# Designing a nanobody against a CdiA-CT RNase A domain

The target is a bacterial CdiA-CT RNase A domain-containing protein from Candidatus Aeolococcus gillhamiae, possibly just one domain of it. Its binding site spans a helical surface, a short strand and nearby loops.

Target sequence: MELDGGLRLRRPMAVEPLAVYERRGDGHTVSRHCGTTPQAEAQRLREHPWLPATGSFPDVATAQRCVETCVALNRAKVERWRRGGRPRLAIGVTMDEVIGNELRRDRWEVGRPPLPATSVRVVLKRHRGYRSGFAVLTAYPVNQNGRHPLSIHP

Starting binder, a 122-residue nanobody: QVQLVESGGGSAQPGGSLRLSCAVSGSLSSNTIVGWFRQAPGKQRELVARINSVLNSINYADSVKGRFTISRDNGWNTVYLQSNSLKPEDSAVYYCNVIRLNLDLNRAKSYWGQGTQVTVSS

Predicted starting complex, target first:
Amino acid sequence: MELDGGLRLRRPMAVEPLAVYERRGDGHTVSRHCGTTPQAEAQRLREHPWLPATGSFPDVATAQRCVETCVALNRAKVERWRRGGRPRLAIGVTMDEVIGNELRRDRWEVGRPPLPATSVRVVLKRHRGYRSGFAVLTAYPVNQNGRHPLSIHP
Amino acid sequence: QVQLVESGGGSAQPGGSLRLSCAVSGSLSSNTIVGWFRQAPGKQRELVARINSVLNSINYADSVKGRFTISRDNGWNTVYLQSNSLKPEDSAVYYCNVIRLNLDLNRAKSYWGQGTQVTVSS
């Protein structure tokens, strides 16, 4: 029995380093949502006319922390999803701190800057090549003030 | 409210060791995630090590794997970072981070310590 600081450990549900999913072609959190500038966010909106918003974590370390927190908080939902047949699961968490920003199209169109974001959306994809049984397809910050639909991939 | 107090920082020679401690006011439960981050001047804050007891996972930055060990002692509400084979590149302010989960509210609360300086010089 493996102990973690004197606690009885639960069954593993590991989230890989996000770069692993990127290198294997199973996710795009790092390339699309980590460390992007407001100019890059604006360019993404220009290139994708149907996209209502795009967001960015300040760095990969913040993204990783947020994704692992989100999966941990939603562990029971992820376990239930794993037993079913749906190919994807979207989950979320609200942090008590700013963890990134979101540029919404309606704000960009009137010249307003990205909004600070405290919420995170994570999309899991079923994938047998990982011990967890899933890959992190994407994750991004969301501004809860105005709550919007999933704006990008899936 | 939760307060975090880091200790154990200081100066070391290359190849030396330091043990960082983070005393947490309040209990460390199965619904907490603990970690150490570091930030050198002019650089972004980076993960050093993290224990996610909910997911039963321990993660290390590639740069510290095999040299650093994170642990927690829930009886004393303390998180440790044993930092061996220190290099000048490890010089930074080290921050303890604790995340508490509130499943009913779908929220997570993040606490950071003030930081402790580690300086590795020849």
């Amino acid at each position: 029995m493996e102990l973690d600081g004197g606690l009885r450990l639960r069954r593993p549900m590991a989230v890989e380093p996000l770069a692993v999913y990127e290198r294997r072609g199973d996710g795009h959190t790092v390339s699309r949502h980590c460390g992007t500038t407001p100019q890059a966010e604006a360019q993404r909106l220009r290139e994708h006319p149907w996209l209502p918003a795009t967001g960015s974590f300040p760095d990969v370390a913040t993204a990783q922390r947020c994704v692992e927190t989100c999966v941990a908080l939603n562990r029971a939902k992820v376990e239930r999803w794993r037993r079913g047949g749906r190919p994807r699961l979207a989950i979320g968490v609200t942090m008590d701190e700013v963890i990134g920003n979101e540029l919404r199209r309606d704000r960009w169109e009137v010249g307003r800057p990205p909004l600070p974001a405290t919420s995170v959306r994570v999309v899991l994809k079923r994938h047998r090549g990982y011990r967890s049984g899933f890959a992190v397809l994407t994750a991004y910050p969301v501004n809860q003030n105005g709550r919007h639909p999933l704006s990008i991939h899936p | 409210q939760v307060q975090l107090v880091e200790s154990g920082g200081g100066s070391a020679q290359p190849g030396g060791s330091l043990r960082l401690s983070c005393a947490v006011s309040g209990s460390l439960s199965s619904n907490t995630i603990v970690g150490w981050f570091r930030q050198a001047p002019g650089k972004q804050r980076e993960l050093v090590a993290r224990i996610n007891s909910v997911l039963n996972s321990i993660n290390y930055a590639d740069s510290v794997k095999g040299r650093f060990t994170i642990s927690r002692d829930n009886g004393w509400n303390t998180v440790y970072l044993q930092s061996n084979s220190l290099k000048p590149e490890d010089s930074a302010v080290y921050y303890c981070n604790v995340i508490r989960l509130n499943l009913d509210l779908n929220r997570a609360k993040s606490y950071w310590g003030q930081g402790t300086q580690v300086t590795v010089s020849s």

Numbering runs sequentially along each chain, without an antibody scheme. All structures and outcomes here are model predictions, so experiments might show something different. Each trial mutates the baseline, the best binder so far, and is compared with it.

## Trial 1

Should the variant with S29N, N52Y and L55F be expected to bind worse than the baseline?

Prediction: Yes, worse, so the baseline stays. In CDR2, Tyr52 gains a hydrogen bond to target Glu68. Phe55 keeps leucine's packing against target Met13, Val71 and Ala72 and reaches Arg75, but loses the backbone hydrogen bond to Met13, which may outweigh the gains. Position 29 in CDR1 has no lasting contact either way.

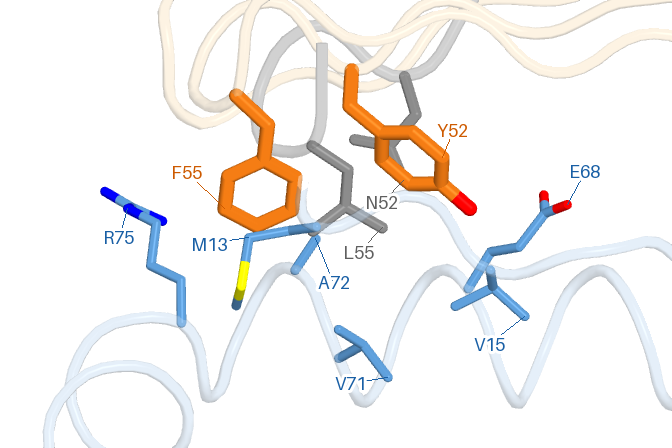
L55F and N52Y near target Met13, Glu68 and Ala72, with old side chains gray, new ones orange and target residues blue. Throughout, dashed lines are the polar contacts of just the one model drawn; the text follows the consensus of the predictions, so the two can differ.

## Trial 2

Would I33N, L103F and S110F together be predicted to mature affinity?

Prediction: No, they erode it sharply and are dropped. In CDR1, polar Asn33 gives up isoleucine's packing on target Thr69. In CDR3, Phe103 settles against target Leu73, while Phe110 trades serine's hydrogen bond to target Glu97 for packing on Arg65, Met95 and Glu97. Binder Ala108 loses touch with target Met95, perhaps through crowding, but no single mutation can be blamed.

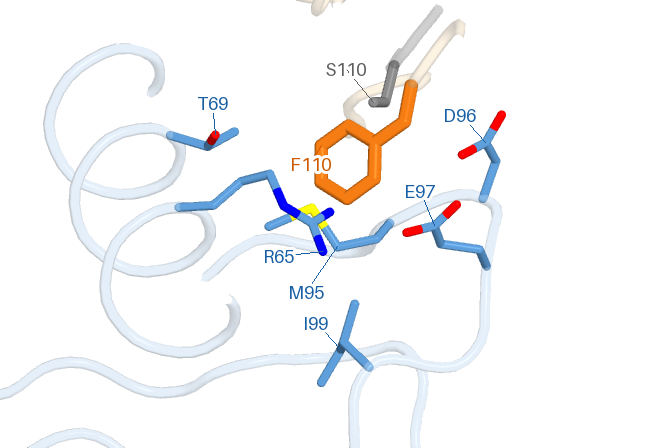
S110F beside target Arg65, Met95, Asp96 and Glu97.

## Trial 3

Briefly: L101F and predicted binding?

Prediction: Impairs it, and leucine stays. Leu101 in CDR3 rests on target Ala72 and Leu73. Phenylalanine also reaches Thr69, but the binder shifts, and its Leu55 loses the backbone bond to target Met13. The ring seems too bulky to fit without disturbing other contacts.

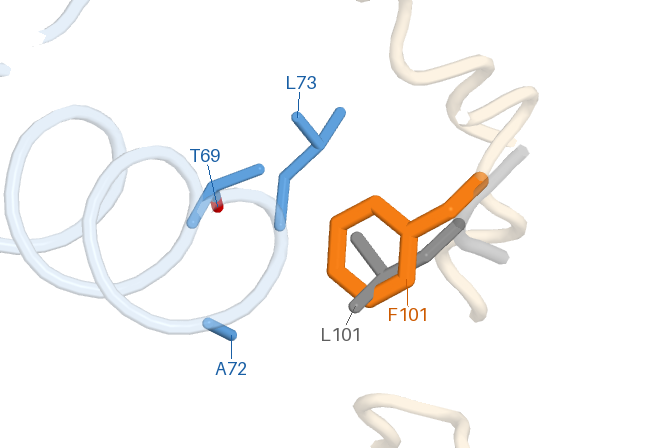
L101F against target Thr69, Ala72 and Leu73.

## Trial 4

Are V54L and L55K likely to make the binder stickier?

Prediction: No, likely far less sticky, and neither is kept. The original CDR2 pair covers target Met13, Val71, Ala72 and Arg75, with backbone bonds to Met13 and Arg75. Leu54 only grazes Ala72 and Arg75, and Lys55 leaves the patch. A charged side chain probably suits this largely nonpolar surface poorly.

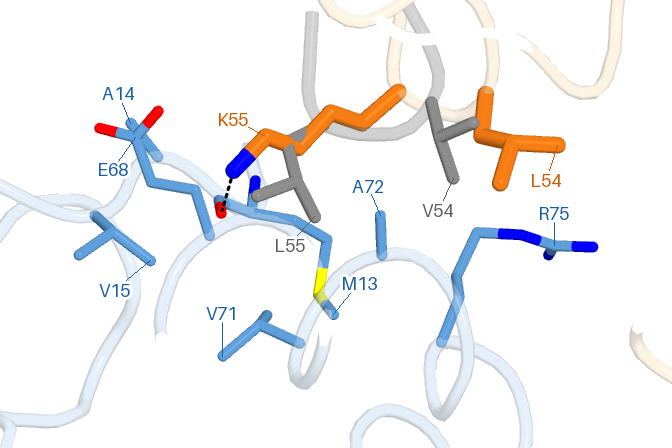
V54L and L55K near target Met13, Val71, Ala72 and Arg75.

## Trial 5

What would you expect T32S and S110V to do to binding strength, if anything?

Prediction: Probably strengthen it, and both enter the baseline. Val110 loses serine's hydrogen bond to target Glu97 but packs against Met95 and Glu97, keeping the backbone bond to Asp96. A compact nonpolar group plausibly suits the methionine. Position 32 in CDR1 has no lasting contact before or after, though its contribution cannot be excluded.

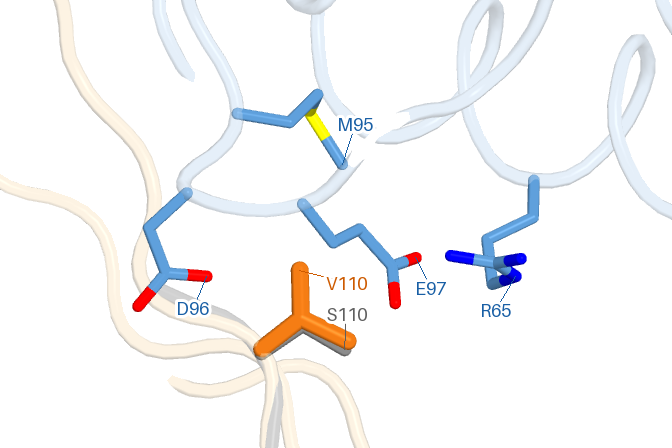
S110V beside target Met95, Asp96 and Glu97.

## Trial 6

Good or bad for predicted binding: N31D, L103I and D104R?

Prediction: Good, and all three carry forward. In CDR1, Asp31 forms a salt bridge with target Arg10 where asparagine had no stable contact, and binder Asn56 regains a hydrogen bond to that arginine's backbone. Ile103, like leucine, only brushes target Leu73, and position 104 stays clear of the target. The charge pairing is a plausible explanation, though it is not tested alone.

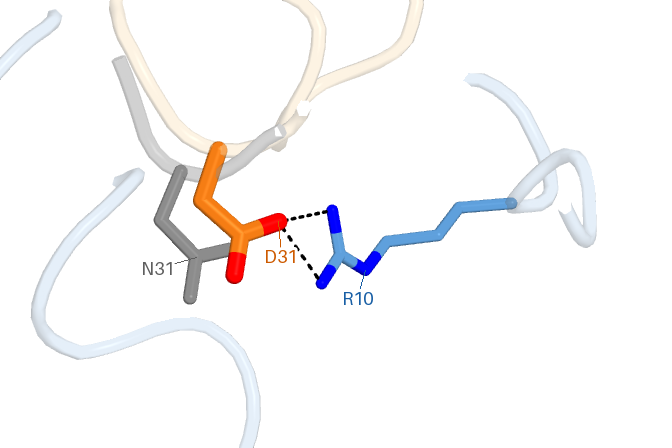
N31D beside target Arg10.

## Trial 7

Should the A108P variant be expected to bind worse than the baseline?

Prediction: Yes, far worse, so alanine stays. Ala108 in CDR3 pairs its backbone with target Thr94 and Asp96. Proline packs more widely, on target Thr69, Leu73, Val93 and Met95, but that pairing disappears, as does binder Asn106's bond to Thr94. Proline has no backbone NH to donate, which probably helps unzip this strand-like arrangement.

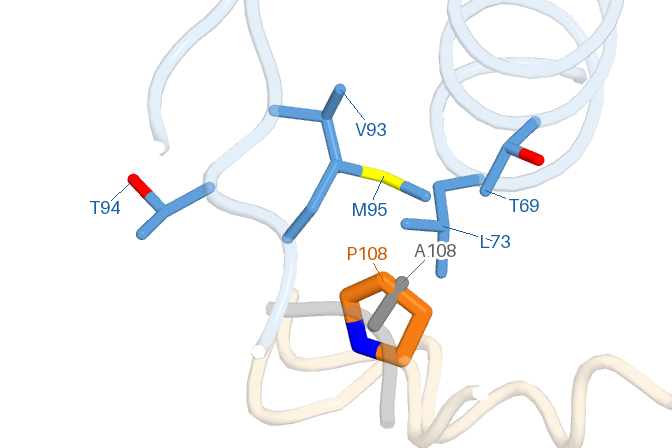
A108P among target Leu73, Val93, Thr94 and Met95.

## Trial 8

Would R50N with R107P count as affinity-maturing in the model?

Prediction: No, the pair erodes affinity and is discarded. In CDR2, Asn50 replaces arginine's salt bridge to target Glu68 with a hydrogen bond. In CDR3, Pro107 extends packing from target Thr94 to Met95 and Asp96, but binder Asn106 again loses its backbone bond to Thr94. Proline may distort this stretch, although position 50 could also contribute.

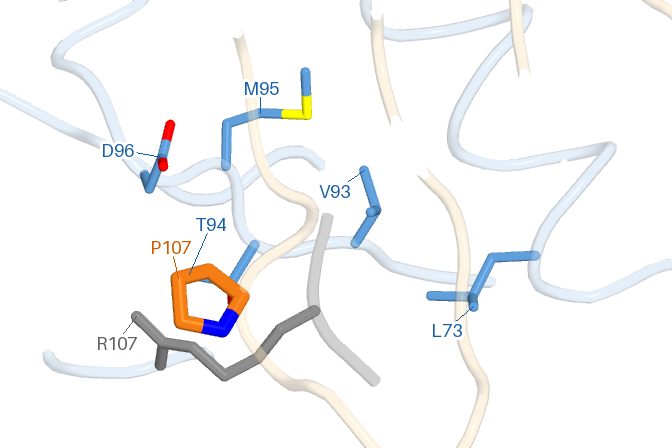
R107P beside target Thr94, Met95 and Asp96.

## Trial 9

Briefly: R50S, N52S and L55Y, and predicted binding?

Prediction: They impair it, leaving the baseline unchanged. Ser50 offers target Glu68 a hydrogen bond in place of the salt bridge, and Ser52 loses asparagine's faint contacts. Tyr55 still packs on target Met13 and Ala72 but forfeits Val71 and the Met13 backbone bond. As in trial 1, a ring may fit here less well than leucine.

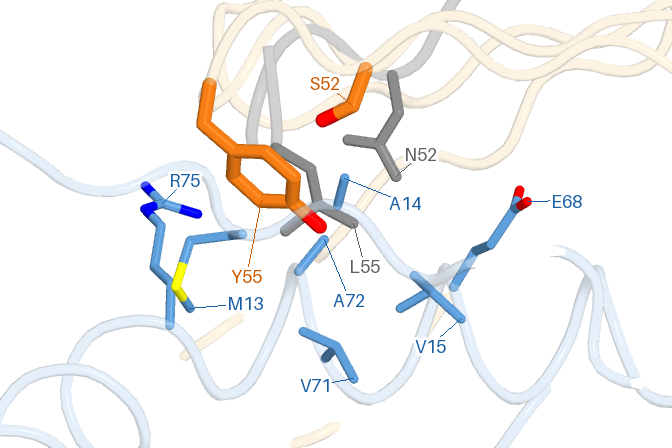
L55Y and N52S near target Met13, Glu68, Val71 and Ala72.

## Trial 10

Are N52T, N97D and L101V likely to make the binder stickier?

Prediction: No, likely less sticky, and none is kept. Thr52 gains a hydrogen bond to target Glu68, while Asp97 in CDR3, despite its charge, only skims target Arg65, as asparagine did. Val101 holds target Leu73 but no longer reaches Ala72, suggesting it is too short.

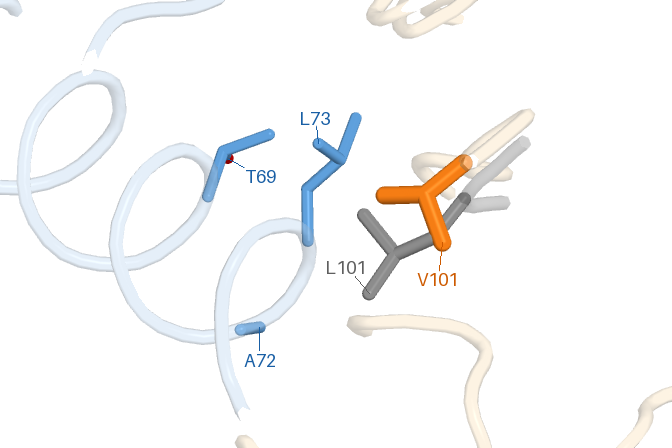
L101V near target Ala72 and Leu73.

## Trial 11

What would you expect S30R, D31P and L101Y to do to binding strength?

Prediction: Probably weaken it greatly, so the baseline stands. In CDR1, Arg30 loses serine's contact with target Leu7, and Pro31 removes the salt bridge to target Arg10. Tyr101 adds packing and a hydrogen bond at target Thr69, but the binder's CDR2 loses its bonds to the backbones of target Arg10 and Met13. Lost charge pairing and excess bulk may both matter.

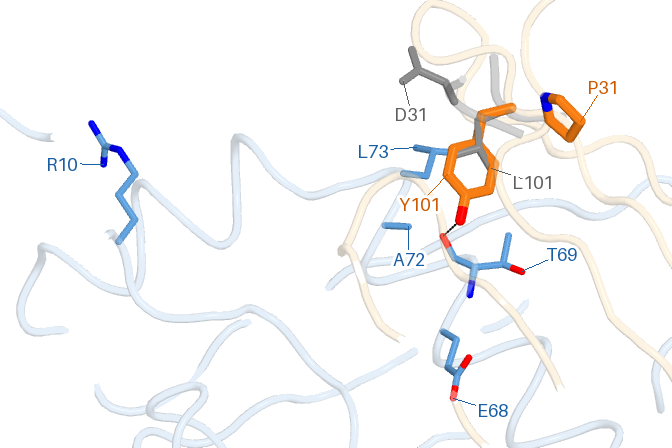
L101Y and D31P near target Arg10, Thr69, Ala72 and Leu73.

## Trial 12

Good or bad for predicted binding: N56S, L101F and R107Y?

Prediction: Bad, and the set is dropped. Ser56 in CDR2 touches target Pro12 instead of hydrogen bonding to Arg10. Phe101 again adds target Thr69, and Tyr107 spreads from target Thr94 onto Met95 and Asp96. Binder Arg50 also comes close to the like-charged target Arg65. The extra packing apparently fails to compensate, and L101F is already unfavorable alone.

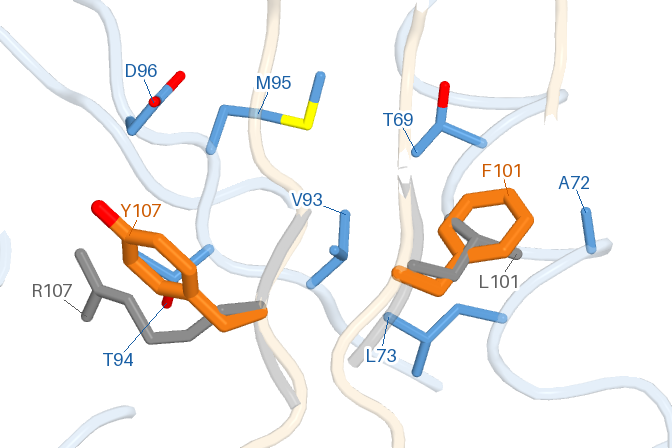
R107Y and L101F near target Thr69, Leu73, Thr94 and Met95.

## Trial 13

Should the L101R variant be expected to bind worse than the baseline?

Prediction: Yes, much worse, and leucine remains. Arg101 keeps the packing on target Ala72 and Leu73 and hydrogen bonds to the Ala72 backbone. However, it brings a positive charge close to target Arg10. Repulsion, together with the cost of placing a charge on a nonpolar patch, probably dominates.

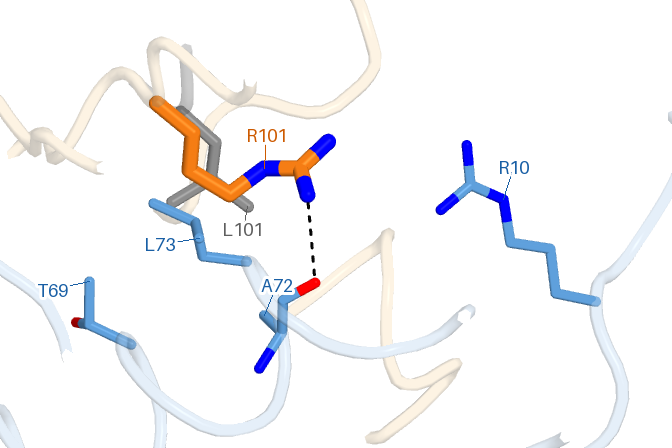
L101R near target Arg10, Ala72 and Leu73.

## Trial 14

Would V54F be predicted to mature affinity?

Prediction: No, it erodes affinity, so valine stays. Phe54 preserves the contact with target Ala72 and the backbone hydrogen bond to Arg75, but no longer packs against that arginine. Together with trial 4, this suggests that a small branched side chain fits best here.

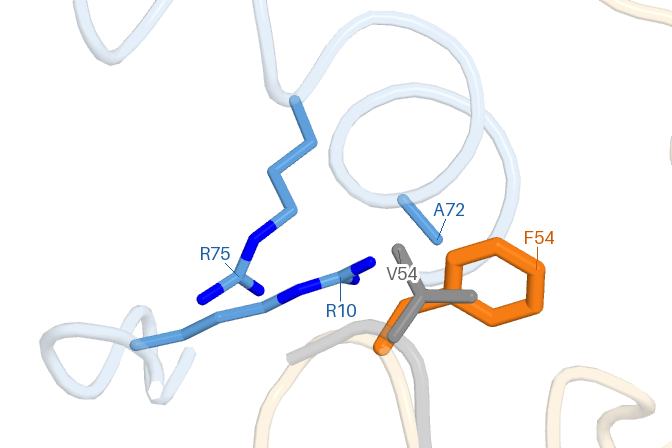
V54F beside target Ala72 and Arg75.

## Trial 15

Briefly: R50L and predicted binding?

Prediction: Improves it, and Leu50 joins the baseline. The salt bridge to target Glu68 gives way to packing on Arg65 and Glu68. Binder framework residues also gain contacts, Phe37 with target Ala61 and Gln44 with the Pro58 backbone. Leucine probably suits the nonpolar stems of the charged side chains while removing a positive charge near Arg65. Asparagine and serine, tried earlier in combinations, remove that charge too but lack the packing.

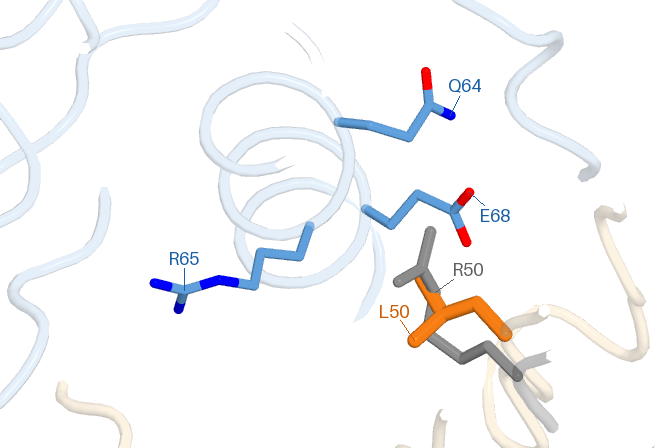
R50L against target Arg65 and Glu68.

## Trial 16

Are L50R, L55S and V110S likely to make the binder stickier?

Prediction: No, likely much less sticky, and the baseline holds. Arg50 restores the salt bridge to target Glu68 at the expense of leucine's packing. Ser55 still touches target Met13 but loses the backbone bond to it, along with Val71 and Ala72. Ser110 keeps only the backbone bond to target Asp96. Stripping nonpolar contact from all three positions probably explains the decline.

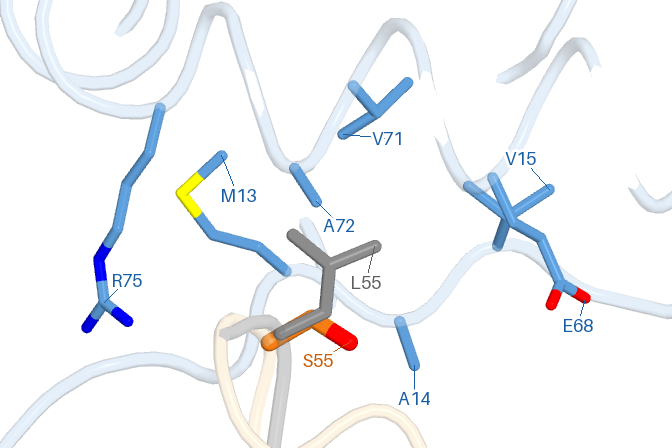
L55S near target Met13, Val71 and Ala72.

## What this target wants from a binder

The best design comes from trial 15 and carries N31D, T32S, R50L, L103I, D104R and S110V. It is predicted to bind far better than the starting nanobody, with a confidently modelled interface.

Final sequence: QVQLVESGGGSAQPGGSLRLSCAVSGSLSSDSIVGWFRQAPGKQRELVALINSVLNSINYADSVKGRFTISRDNGWNTVYLQSNSLKPEDSAVYYCNVIRLNIRLNRAKVYWGQGTQVTVSS

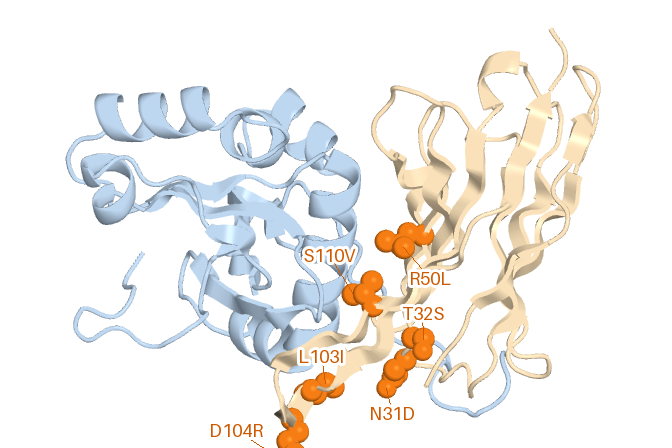
The final complex, with the target pale blue, the binder pale orange and side chains that differ from the start as orange spheres.

The predictions favor well-fitted aliphatic side chains on the target's helical surface. Binder Leu50 lies on target Arg65 and Glu68, Val54 on Ala72 and Arg75, Leu55 on Met13, Val71 and Ala72, and Leu101 on Ala72 and Leu73. Binder Ile33, Phe37, Leu47 and Trp112 extend this packing.

They also favor intact backbone pairing: binder Leu55 with target Met13, and binder Asn106, Ala108 and Val110 with target Thr94 and Asp96. Position 110 does best with a compact nonpolar group against target Met95. Near target Arg10, binder Asn56 supplies a hydrogen bond, and Asp31 may help, although its salt bridge is not among the final model's contacts.

The predictions argue against proline at binder position 108 and possibly 107, aromatic rings at 54, 55 and 101, and arginine at 50 or 101, near the target's own arginines. Variants with lysine or serine at 55 also fare poorly. Across these models, added contacts seldom pay when they cost a backbone hydrogen bond.